Sequence edits in a minibinder against TrkA

The target is the Trk system potassium uptake protein (TrkA).

Target sequence: MNVVIMGCGRVGARIASELDSEGHAVSVIDMEVNAFQLLPREFQGKRVSGNGVDRRIQLEAGIEAADVFMALANGDNRNAMAAQVAMHQHKVERVVARIFDPERAEVYRELGIEAVNPTTVVAQLALEAAFGTE

Starting binder sequence: NKKLIEFALQQKKVLNVIDDLEDKEGQEITSSHIEKVIAKFDDAPKVVNDMTAEDYDKILEEIIKILLADN

Predicted structure:
């Protein structure tokens, strides 16, 4: 699959590395060139330095051929706006965005973005680990 | 929540304005413009439920000024 990821922090770099190792075509966008140091030496995907909310930077990353776009930067509005560019301007079928505010995550899901709320996910997993199937 | 939905729709509207300015007006919209736009959404009141339709209109007006002033 062809995957474009905005944000080369710990989560973004890990996902990029795992998908690359599985033979997917991965492009990673970050405004900070030093962020790409989190990618392993064997990473064979593309590194794109620029603003991931900019539609032209998404084009440079190969968004027109992308099956998936993932917005994993720090900041709910940055992630939501990049996701909306990918979805509405470039017509990417599957758009994922990390959204820390759970109420906003629900709203973006209603609008078709696969919003992932880390707080809710971690809380549910911790409860399951401590108390079973809750 | 209608107010949170309206906030999300304002983001989409702003992105369409950026697209139109680049395609129809030939303006160069830079990363600096985009960062200022993101900052305006980050500076919106913490509790979106307290925002009125007028508050959303003011945010849009300020963003349009940002996009036009540096071009």
């Amino acid at each position: 699959m062809n995957v474009v990821i905005m944000g080369c922090g710990r989560v973004g770099a890990r996902i990029a590395s795992e998908l690359d190792s599985e033979g997917h075509a991965v492009s990673v966008i970050d405004m900070e060139v030093n962020a790409f140091q989190l990618l392993p030496r064997e990473f064979q995907g593309k590194r794109v330095s620029g603003n991931g909310v900019d539609r032209r930077i998404q084009l440079e990353a190969g968004i027109e051929a992308a099956d998936v776009f993932m917005a994993l930067a720090n900041g709910d509005n940055r992630n939501a706006m990049a996701a909306q560019v990918a979805m509405h301007q470039h017509k990417v079928e599957r758009v994922v965005a990390r959204i820390f505010d759970p109420e906003r995550a629900e709203v973006y899901r209603e609008l078709g973005i696969e919003a992932v709320n880390p707080t809710t996910v971690v809380a549910q997993l911790a409860l399951e680990a401590a108390f079973g199937t809750e | 929540n209608k107010k949170l939905i309206e906030f999300a729709l304002q983001q989409k509207k702003v992105l369409n304005v950026i697209d139109d300015l680049e395609d129809k007006e030939g303006q160069e919209i830079t990363s600096s413009h985009i960062e200022k736009v993101i900052a305006k959404f980050d500076d919106a009141p913490k509790v979106v439920n307290d925002m009125t339709a007028e508050d959303y209109d003011k945010i849009l007006e300020e963003i349009i000024k940002i996009l036009l002033a540096d071009n």

Every structure and binding outcome here is computed, not measured in an experiment.

Mutant 1. The starting binder is the first baseline. With L to Q at position 15, in its first helix, is binding to the target tightened or loosened? Prediction: Greatly loosened, by the look of it. Binder L15 rests against target M81 and V85 and makes a backbone hydrogen bond with target Q89. The mutant cannot be placed reliably on the target, so its contacts are unknown, but a polar amide probably suits that hydrophobic patch poorly. Leucine stays.

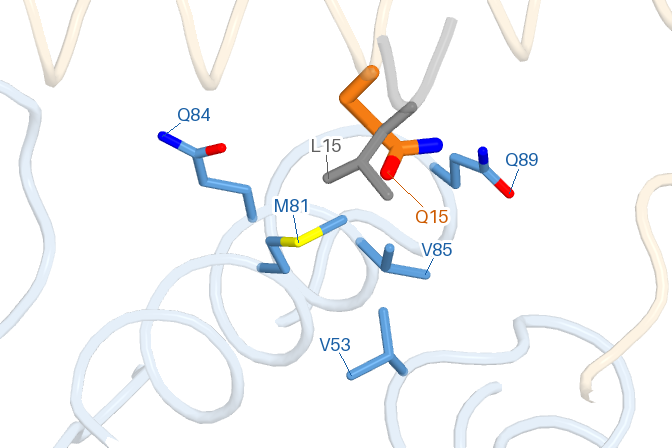
L to Q at position 15, with the old side chain in gray, the new one in orange and target V53, M81, Q84, V85 and Q89 in blue. Only one of the repeated predictions is pictured each time, with dashes for its possible hydrogen bonds; a bond that most other predictions lack is treated as absent in the text.

Mutant 2. Is binding lower or higher after D to K at position 19, in the first helix, together with I to L at position 34, in the second? Prediction: Higher. Binder D19 forms a salt bridge with target R55, whereas K19 lies against target R55 and Q89. Binder I34 contacts target V53 and D54; L34 contacts target N51 and D54, and binder I38 picks up V53. Rearranged packing may outweigh the lost salt bridge, though neither edit can be credited alone. Both enter the baseline.

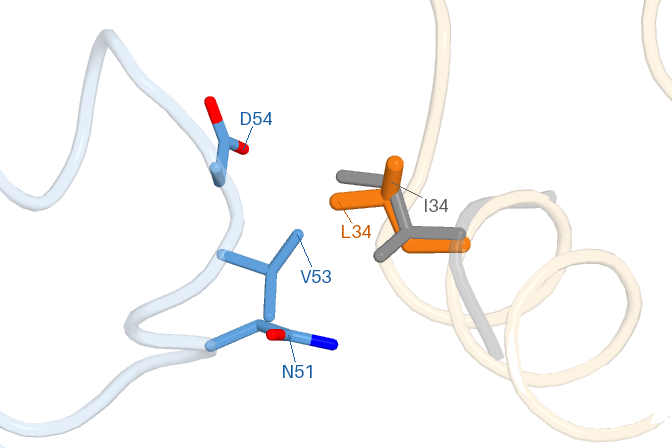
I to L at position 34, with target N51, V53 and D54.

Mutant 3. What does D to Q at position 23, in the first helix, do to complex formation? Prediction: It is essentially unaffected. Binder D23 forms a salt bridge with target R55, while the neutral glutamine simply leans on it. Binder F7 also loses contact with target N77. The charge pair seems to contribute little, and the baseline keeps D23.

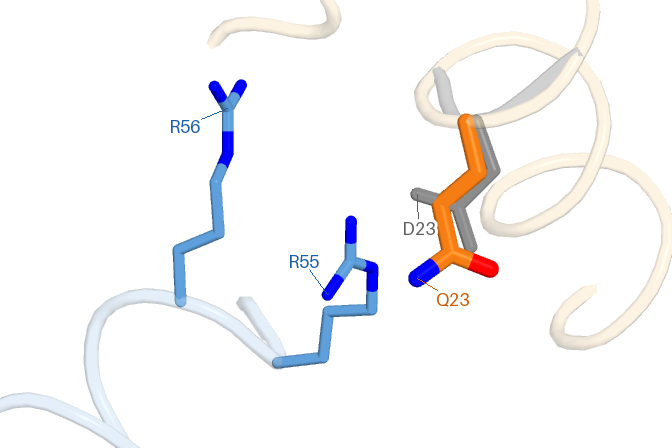
D to Q at position 23, with target R55 and R56.

Mutant 4. Is binding impaired by E to W at position 35 plus F to H at position 41, both in the second helix? Prediction: Yes, severely. Binder E35 touches target M31, hydrogen-bonds to N51 and forms a salt bridge with R78. Binder F41 sits against target N77 and M81, with a backbone hydrogen bond to N77. No trustworthy bound arrangement emerges for the mutant. Bulky, neutral tryptophan cannot supply the salt bridge, and histidine is more polar than phenylalanine, so either edit or both could be responsible. Neither is kept.

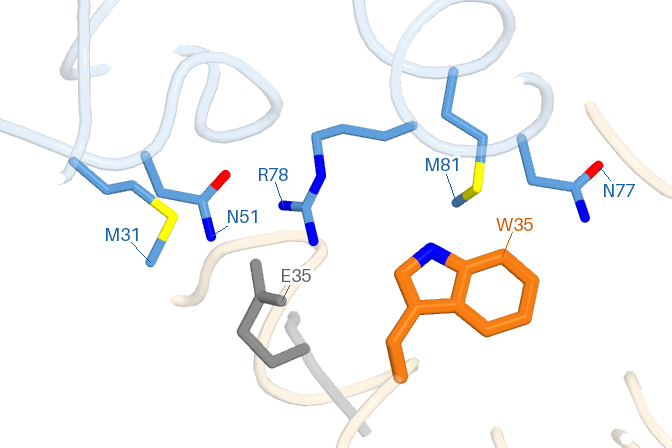
E to W at position 35, laid onto the baseline's pose, with target M31, N51, N77, R78 and M81.

Mutant 5. With I to L at position 59, in the third helix, is binding tightened or loosened? Prediction: Tightened, it appears. Neither side chain makes a lasting contact with the target, so the contacts do not explain the result. Leucine favors helices more than isoleucine does and might steady the binder's fold, but that is conjecture. L59 joins the baseline.

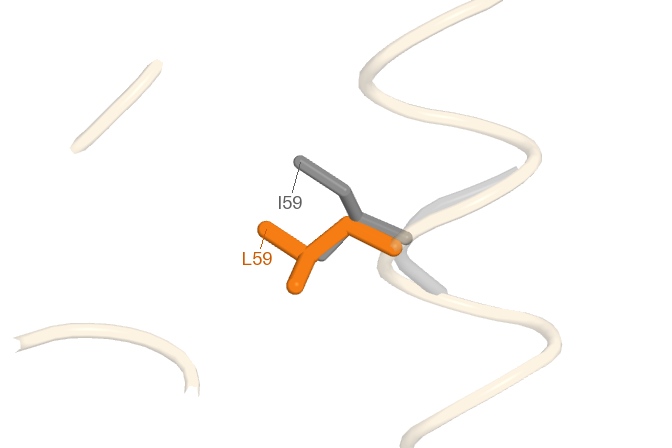
I to L at position 59, with no target residue near enough to draw.

Mutant 6. Is binding lower or higher after N to R at position 16, in the first helix? Prediction: Neither; essentially the same. Both asparagine and arginine only graze target Q89, so the added length and charge apparently find no useful partner. Elsewhere, binder F7 gains a contact with target R104. The edit is not carried forward.

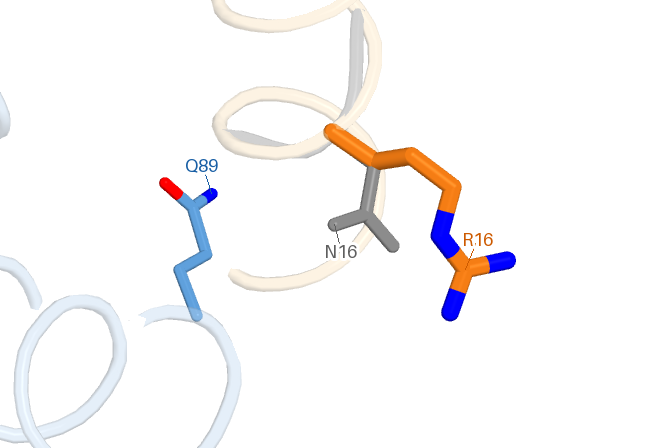
N to R at position 16, with target Q89.

Mutant 7. How does complex formation respond to I to K at position 5, in the first helix, with E to K at position 54, in the third? Prediction: It is left about the same. Binder I5 rests on target V107, while K5 reaches target L111 instead, perhaps trading one nonpolar contact for another through its hydrocarbon stem. Binder position 54 has no persistent target contact with either charge. The baseline stands.

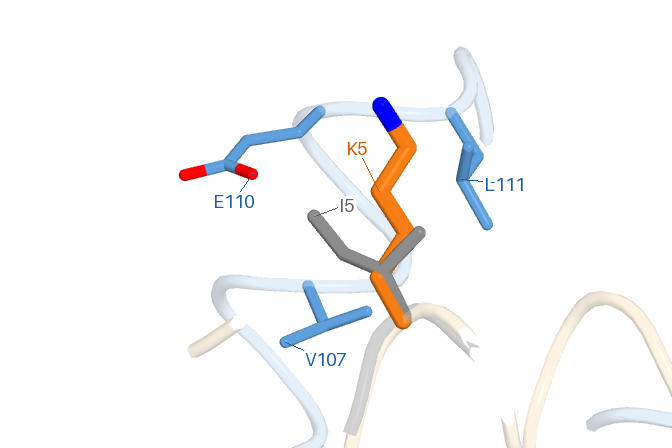
I to K at position 5, with target V107, E110 and L111.

Mutant 8. Is binding impaired by Q to N at position 11, in the first helix? Prediction: Yes, heavily. Binder Q11 hydrogen-bonds to target N77, Q84 and Y108 while lying against M81. Asparagine keeps the M81 contact and the Y108 bond but loses the bonds to N77 and Q84. It offers the same amide on a chain one methylene shorter, which suggests that reach is critical here. Glutamine stays.

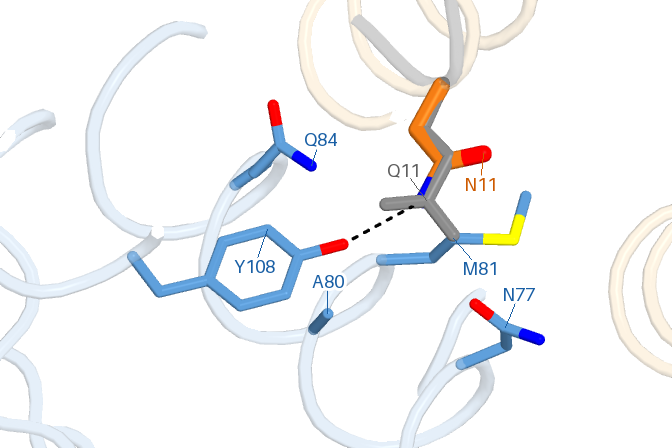
Q to N at position 11, with target N77, A80, M81, Q84 and Y108.

Mutant 9. With A to V at position 8, in the first helix, is binding tightened or loosened? Prediction: Seemingly neither. Binder A8 sits against target Y108, and valine keeps that contact while adding target L111. There appears to be room for a larger nonpolar group, but little reward for filling it. The baseline retains alanine.

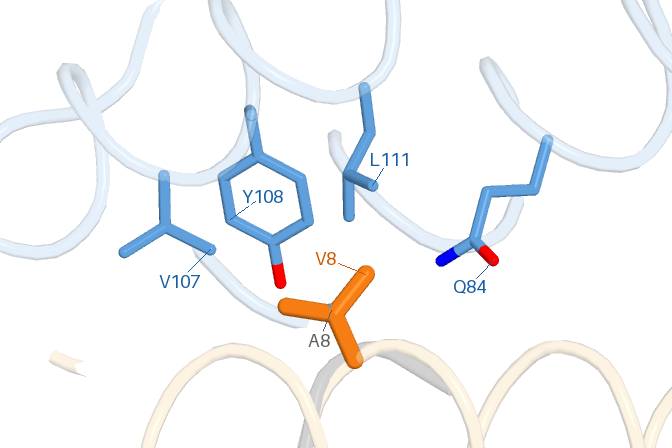
A to V at position 8, with target Q84, V107, Y108 and L111.

Mutant 10. Is binding lower or higher after P to E at position 45, in the second helix? Prediction: Higher. Binder P45 has no stable target contact, whereas E45 lies against target R104, forms a salt bridge with it and hydrogen-bonds to target N77. Binder L4 and F7 also gain contacts with R104, although binder F41 loses its backbone bond to N77. The gains seem to outweigh both that loss and the nearby negative charges of target D76 and D101; removing proline may also help the helix. E45 enters the baseline.

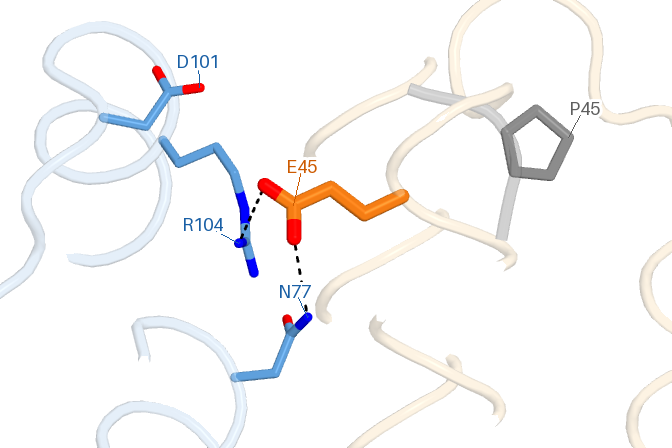
P to E at position 45, with the old binder laid onto the new pose beside target N77, D101 and R104.

Mutant 11. What does I to F at position 5 do to complex formation? Prediction: It is essentially unaffected. Binder I5 touches target V107, and the aromatic ring extends across target V107, E110 and L111. Covering more of this surface apparently adds little, and isoleucine remains.

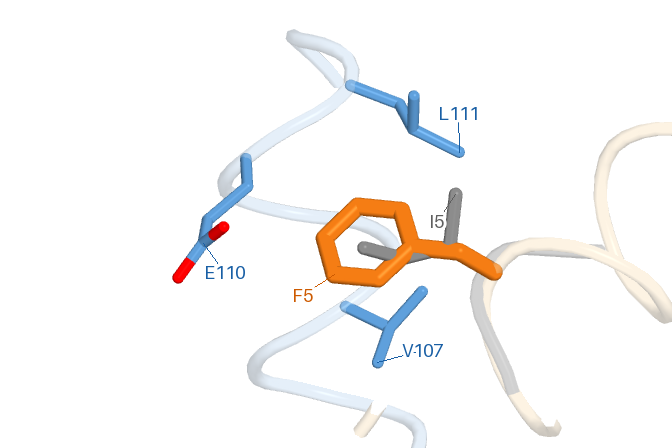
I to F at position 5, with target V107, E110 and L111.

Mutant 12. Is binding impaired by K to V at position 19 together with E to K at position 61, in the third helix? Prediction: No, it's preserved. Binder V19 contacts target R55 and Q89 as lysine does, suggesting that a positive charge is unnecessary there. Binder position 61 makes no sustained target contact before or after. Neither edit is adopted.

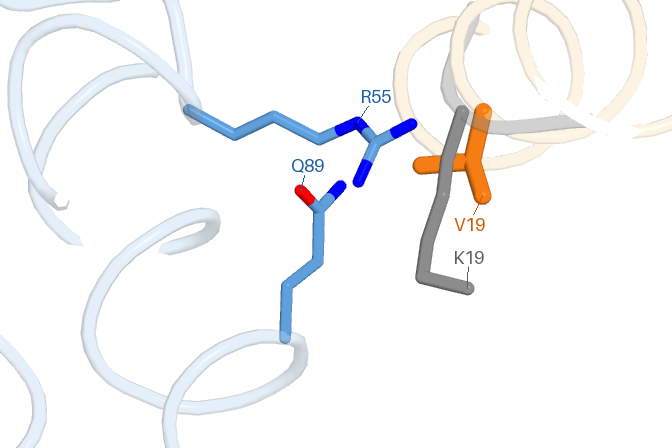
K to V at position 19, with target R55 and Q89.

Mutant 13. With D to K at position 23, is binding tightened or loosened? Prediction: Neither, by the look of it. The salt bridge to target R55 gives way to a lysine lying against that arginine, positive beside positive, and binder I5 loses contact with target V107. As with glutamine, charge seems to matter little here, perhaps because water screens it. The baseline is unchanged.

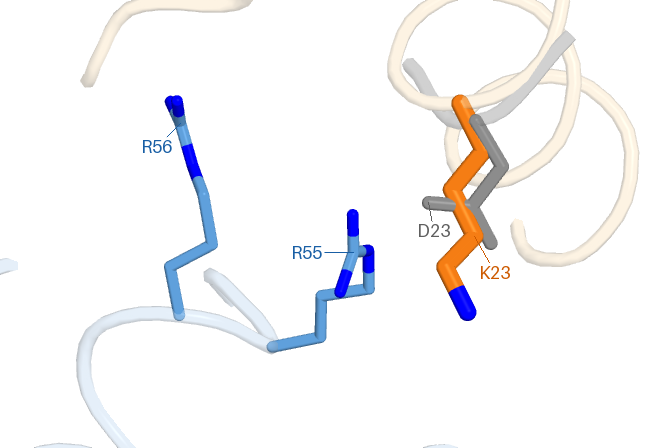
D to K at position 23, with target R55 and R56.

Mutant 14. Is binding lower or higher after N to S at position 1, in the loop that begins the binder? Prediction: Much the same. Binder N1 brushes target E103 and V107, and the smaller serine brushes only V107. Binder F7 also loses its contact with target R104. So light a terminal contact probably offers little to lose. The edit is set aside.

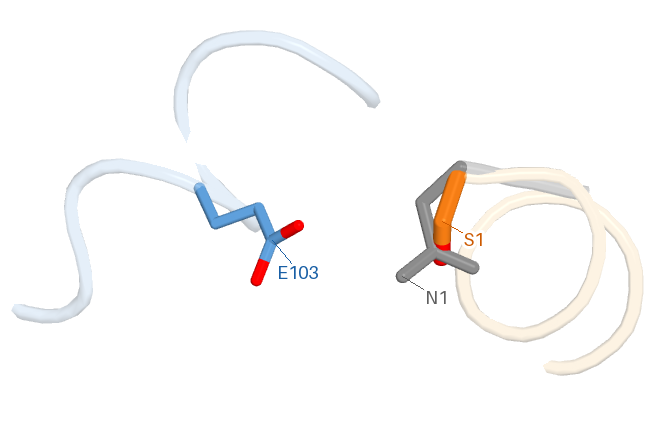
N to S at position 1, with target E103.

Mutant 15. How does I to R at position 5 affect complex formation? Prediction: It makes no appreciable difference. The isoleucine's contact with target V107 is exchanged for a salt bridge to target E110, and binder F7 slips off target R104. Together with lysine and phenylalanine, this suggests a position with several comparable ways to meet the target. The baseline keeps I5.

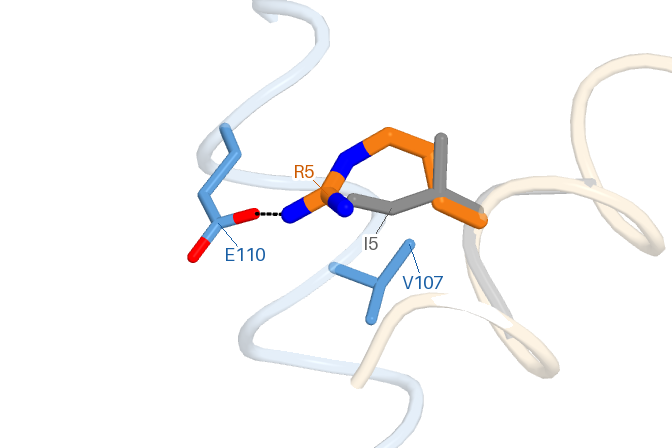
I to R at position 5, with target V107 and E110.

Mutant 16. Is binding impaired by K to A at position 19? Prediction: No, it holds. Alanine still touches target R55 but no longer reaches target Q89, so most of the lysine side chain appears dispensable. With no clear gain, K19 stays in the baseline.

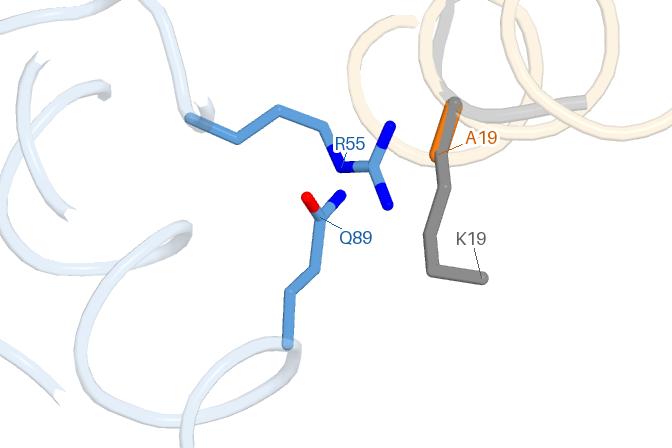
K to A at position 19, with target R55 and Q89.

Mutant 17. With K to E at position 19, is binding tightened or loosened? Prediction: Seemingly neither. Glutamate rests on target R55 and Q89 like lysine, without the salt bridge that the starting aspartate makes. This indifference to charge hints that mutant 2 owes its predicted gain to binder L34 or to removing aspartate, a poor helix former, though no mutant separates the two. The baseline stands.

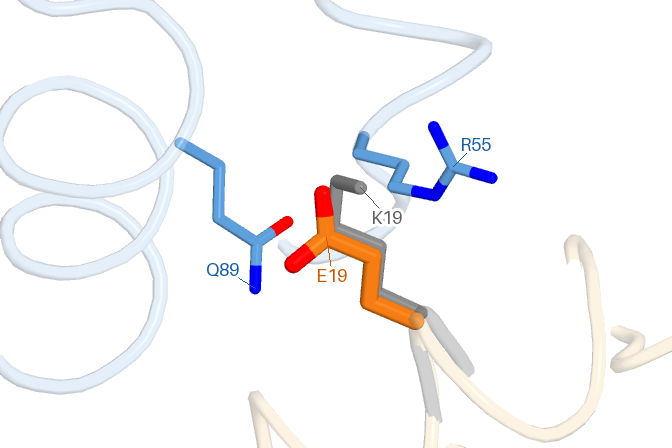
K to E at position 19, with target R55 and Q89.

Mutant 18. Is binding lower or higher after K to L at position 12 and N to E at position 16, both in the first helix? Prediction: Neither; about the same. Binder K12 leans on target H88, and leucine adds target Q84. Binder E16 turns a glancing contact with target Q89 into a hydrogen bond. The additions may be worth little, or the edits may offset each other. Neither is retained.

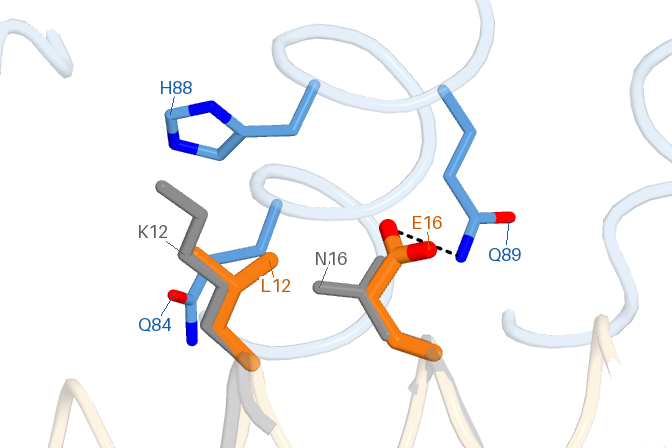
K to L at position 12 and N to E at position 16, with target Q84, H88 and Q89.

Mutant 19. What do K to R at position 12 and K to Q at position 19 do to complex formation? Prediction: They leave it essentially unaffected. Binder R12 keeps the contact with target H88 and adds a hydrogen bond to it, while binder Q19 preserves the contacts with target R55 and Q89. The new bond may merely replace one to water. The baseline takes neither edit.

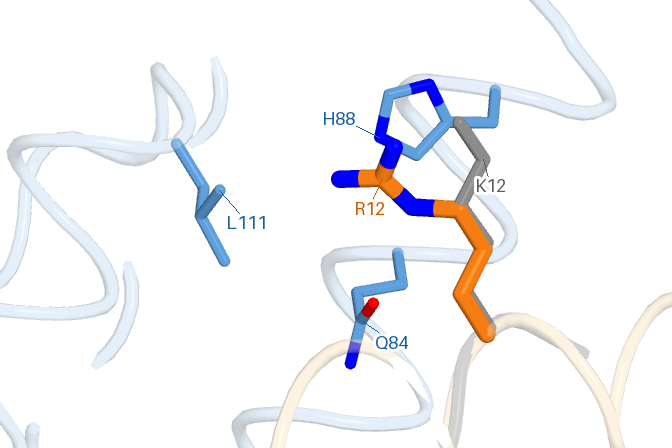
K to R at position 12, with target Q84, H88 and L111.

The best design overall is mutant 10, which is predicted to bind far better than the start, with a confidently modelled interface. It carries D to K at position 19, I to L at position 34, I to L at position 59 and P to E at position 45.

Final binder sequence: NKKLIEFALQQKKVLNVIKDLEDKEGQEITSSHLEKVIAKFDDAEKVVNDMTAEDYDKLLEEIIKILLADN

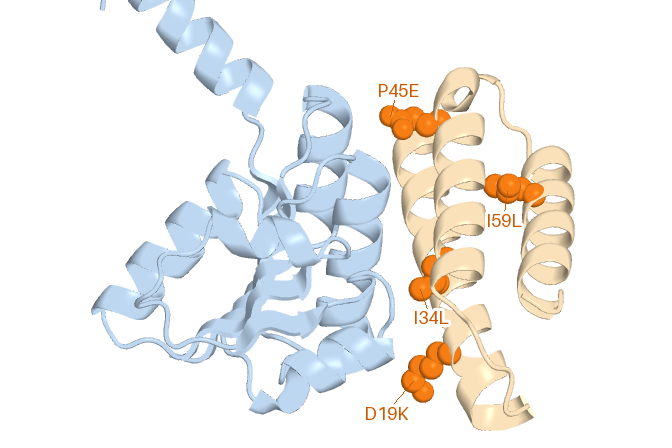
The whole final complex, with the target in pale blue, the binder in pale orange and side chains that differ from the start as orange spheres.

On the binder's first helix, the predictions favor a glutamine at position 11, long enough to bond with target N77, Q84 and Y108, and a hydrophobic leucine at position 15 against target M81 and V85. On the second helix, they favor glutamate at position 45, facing target R104 and N77. They also favor keeping acidic E35 by target R78 and nonpolar F41 by target M81, although those two binder positions are tested only together. Binder L34 is supported only alongside the edit at position 19, and binder L59 is favored without any evident target contact.

The edits to avoid, by these predictions, are shortening binder Q11, making position 15 polar, returning proline to position 45, and pairing tryptophan at 35 with histidine at 41. Binder positions 1, 5, 8, 12, 16, 19, 23, 54 and 61 tolerate the replacements tried, but an extra contact or salt bridge there is no assurance of tighter predicted binding.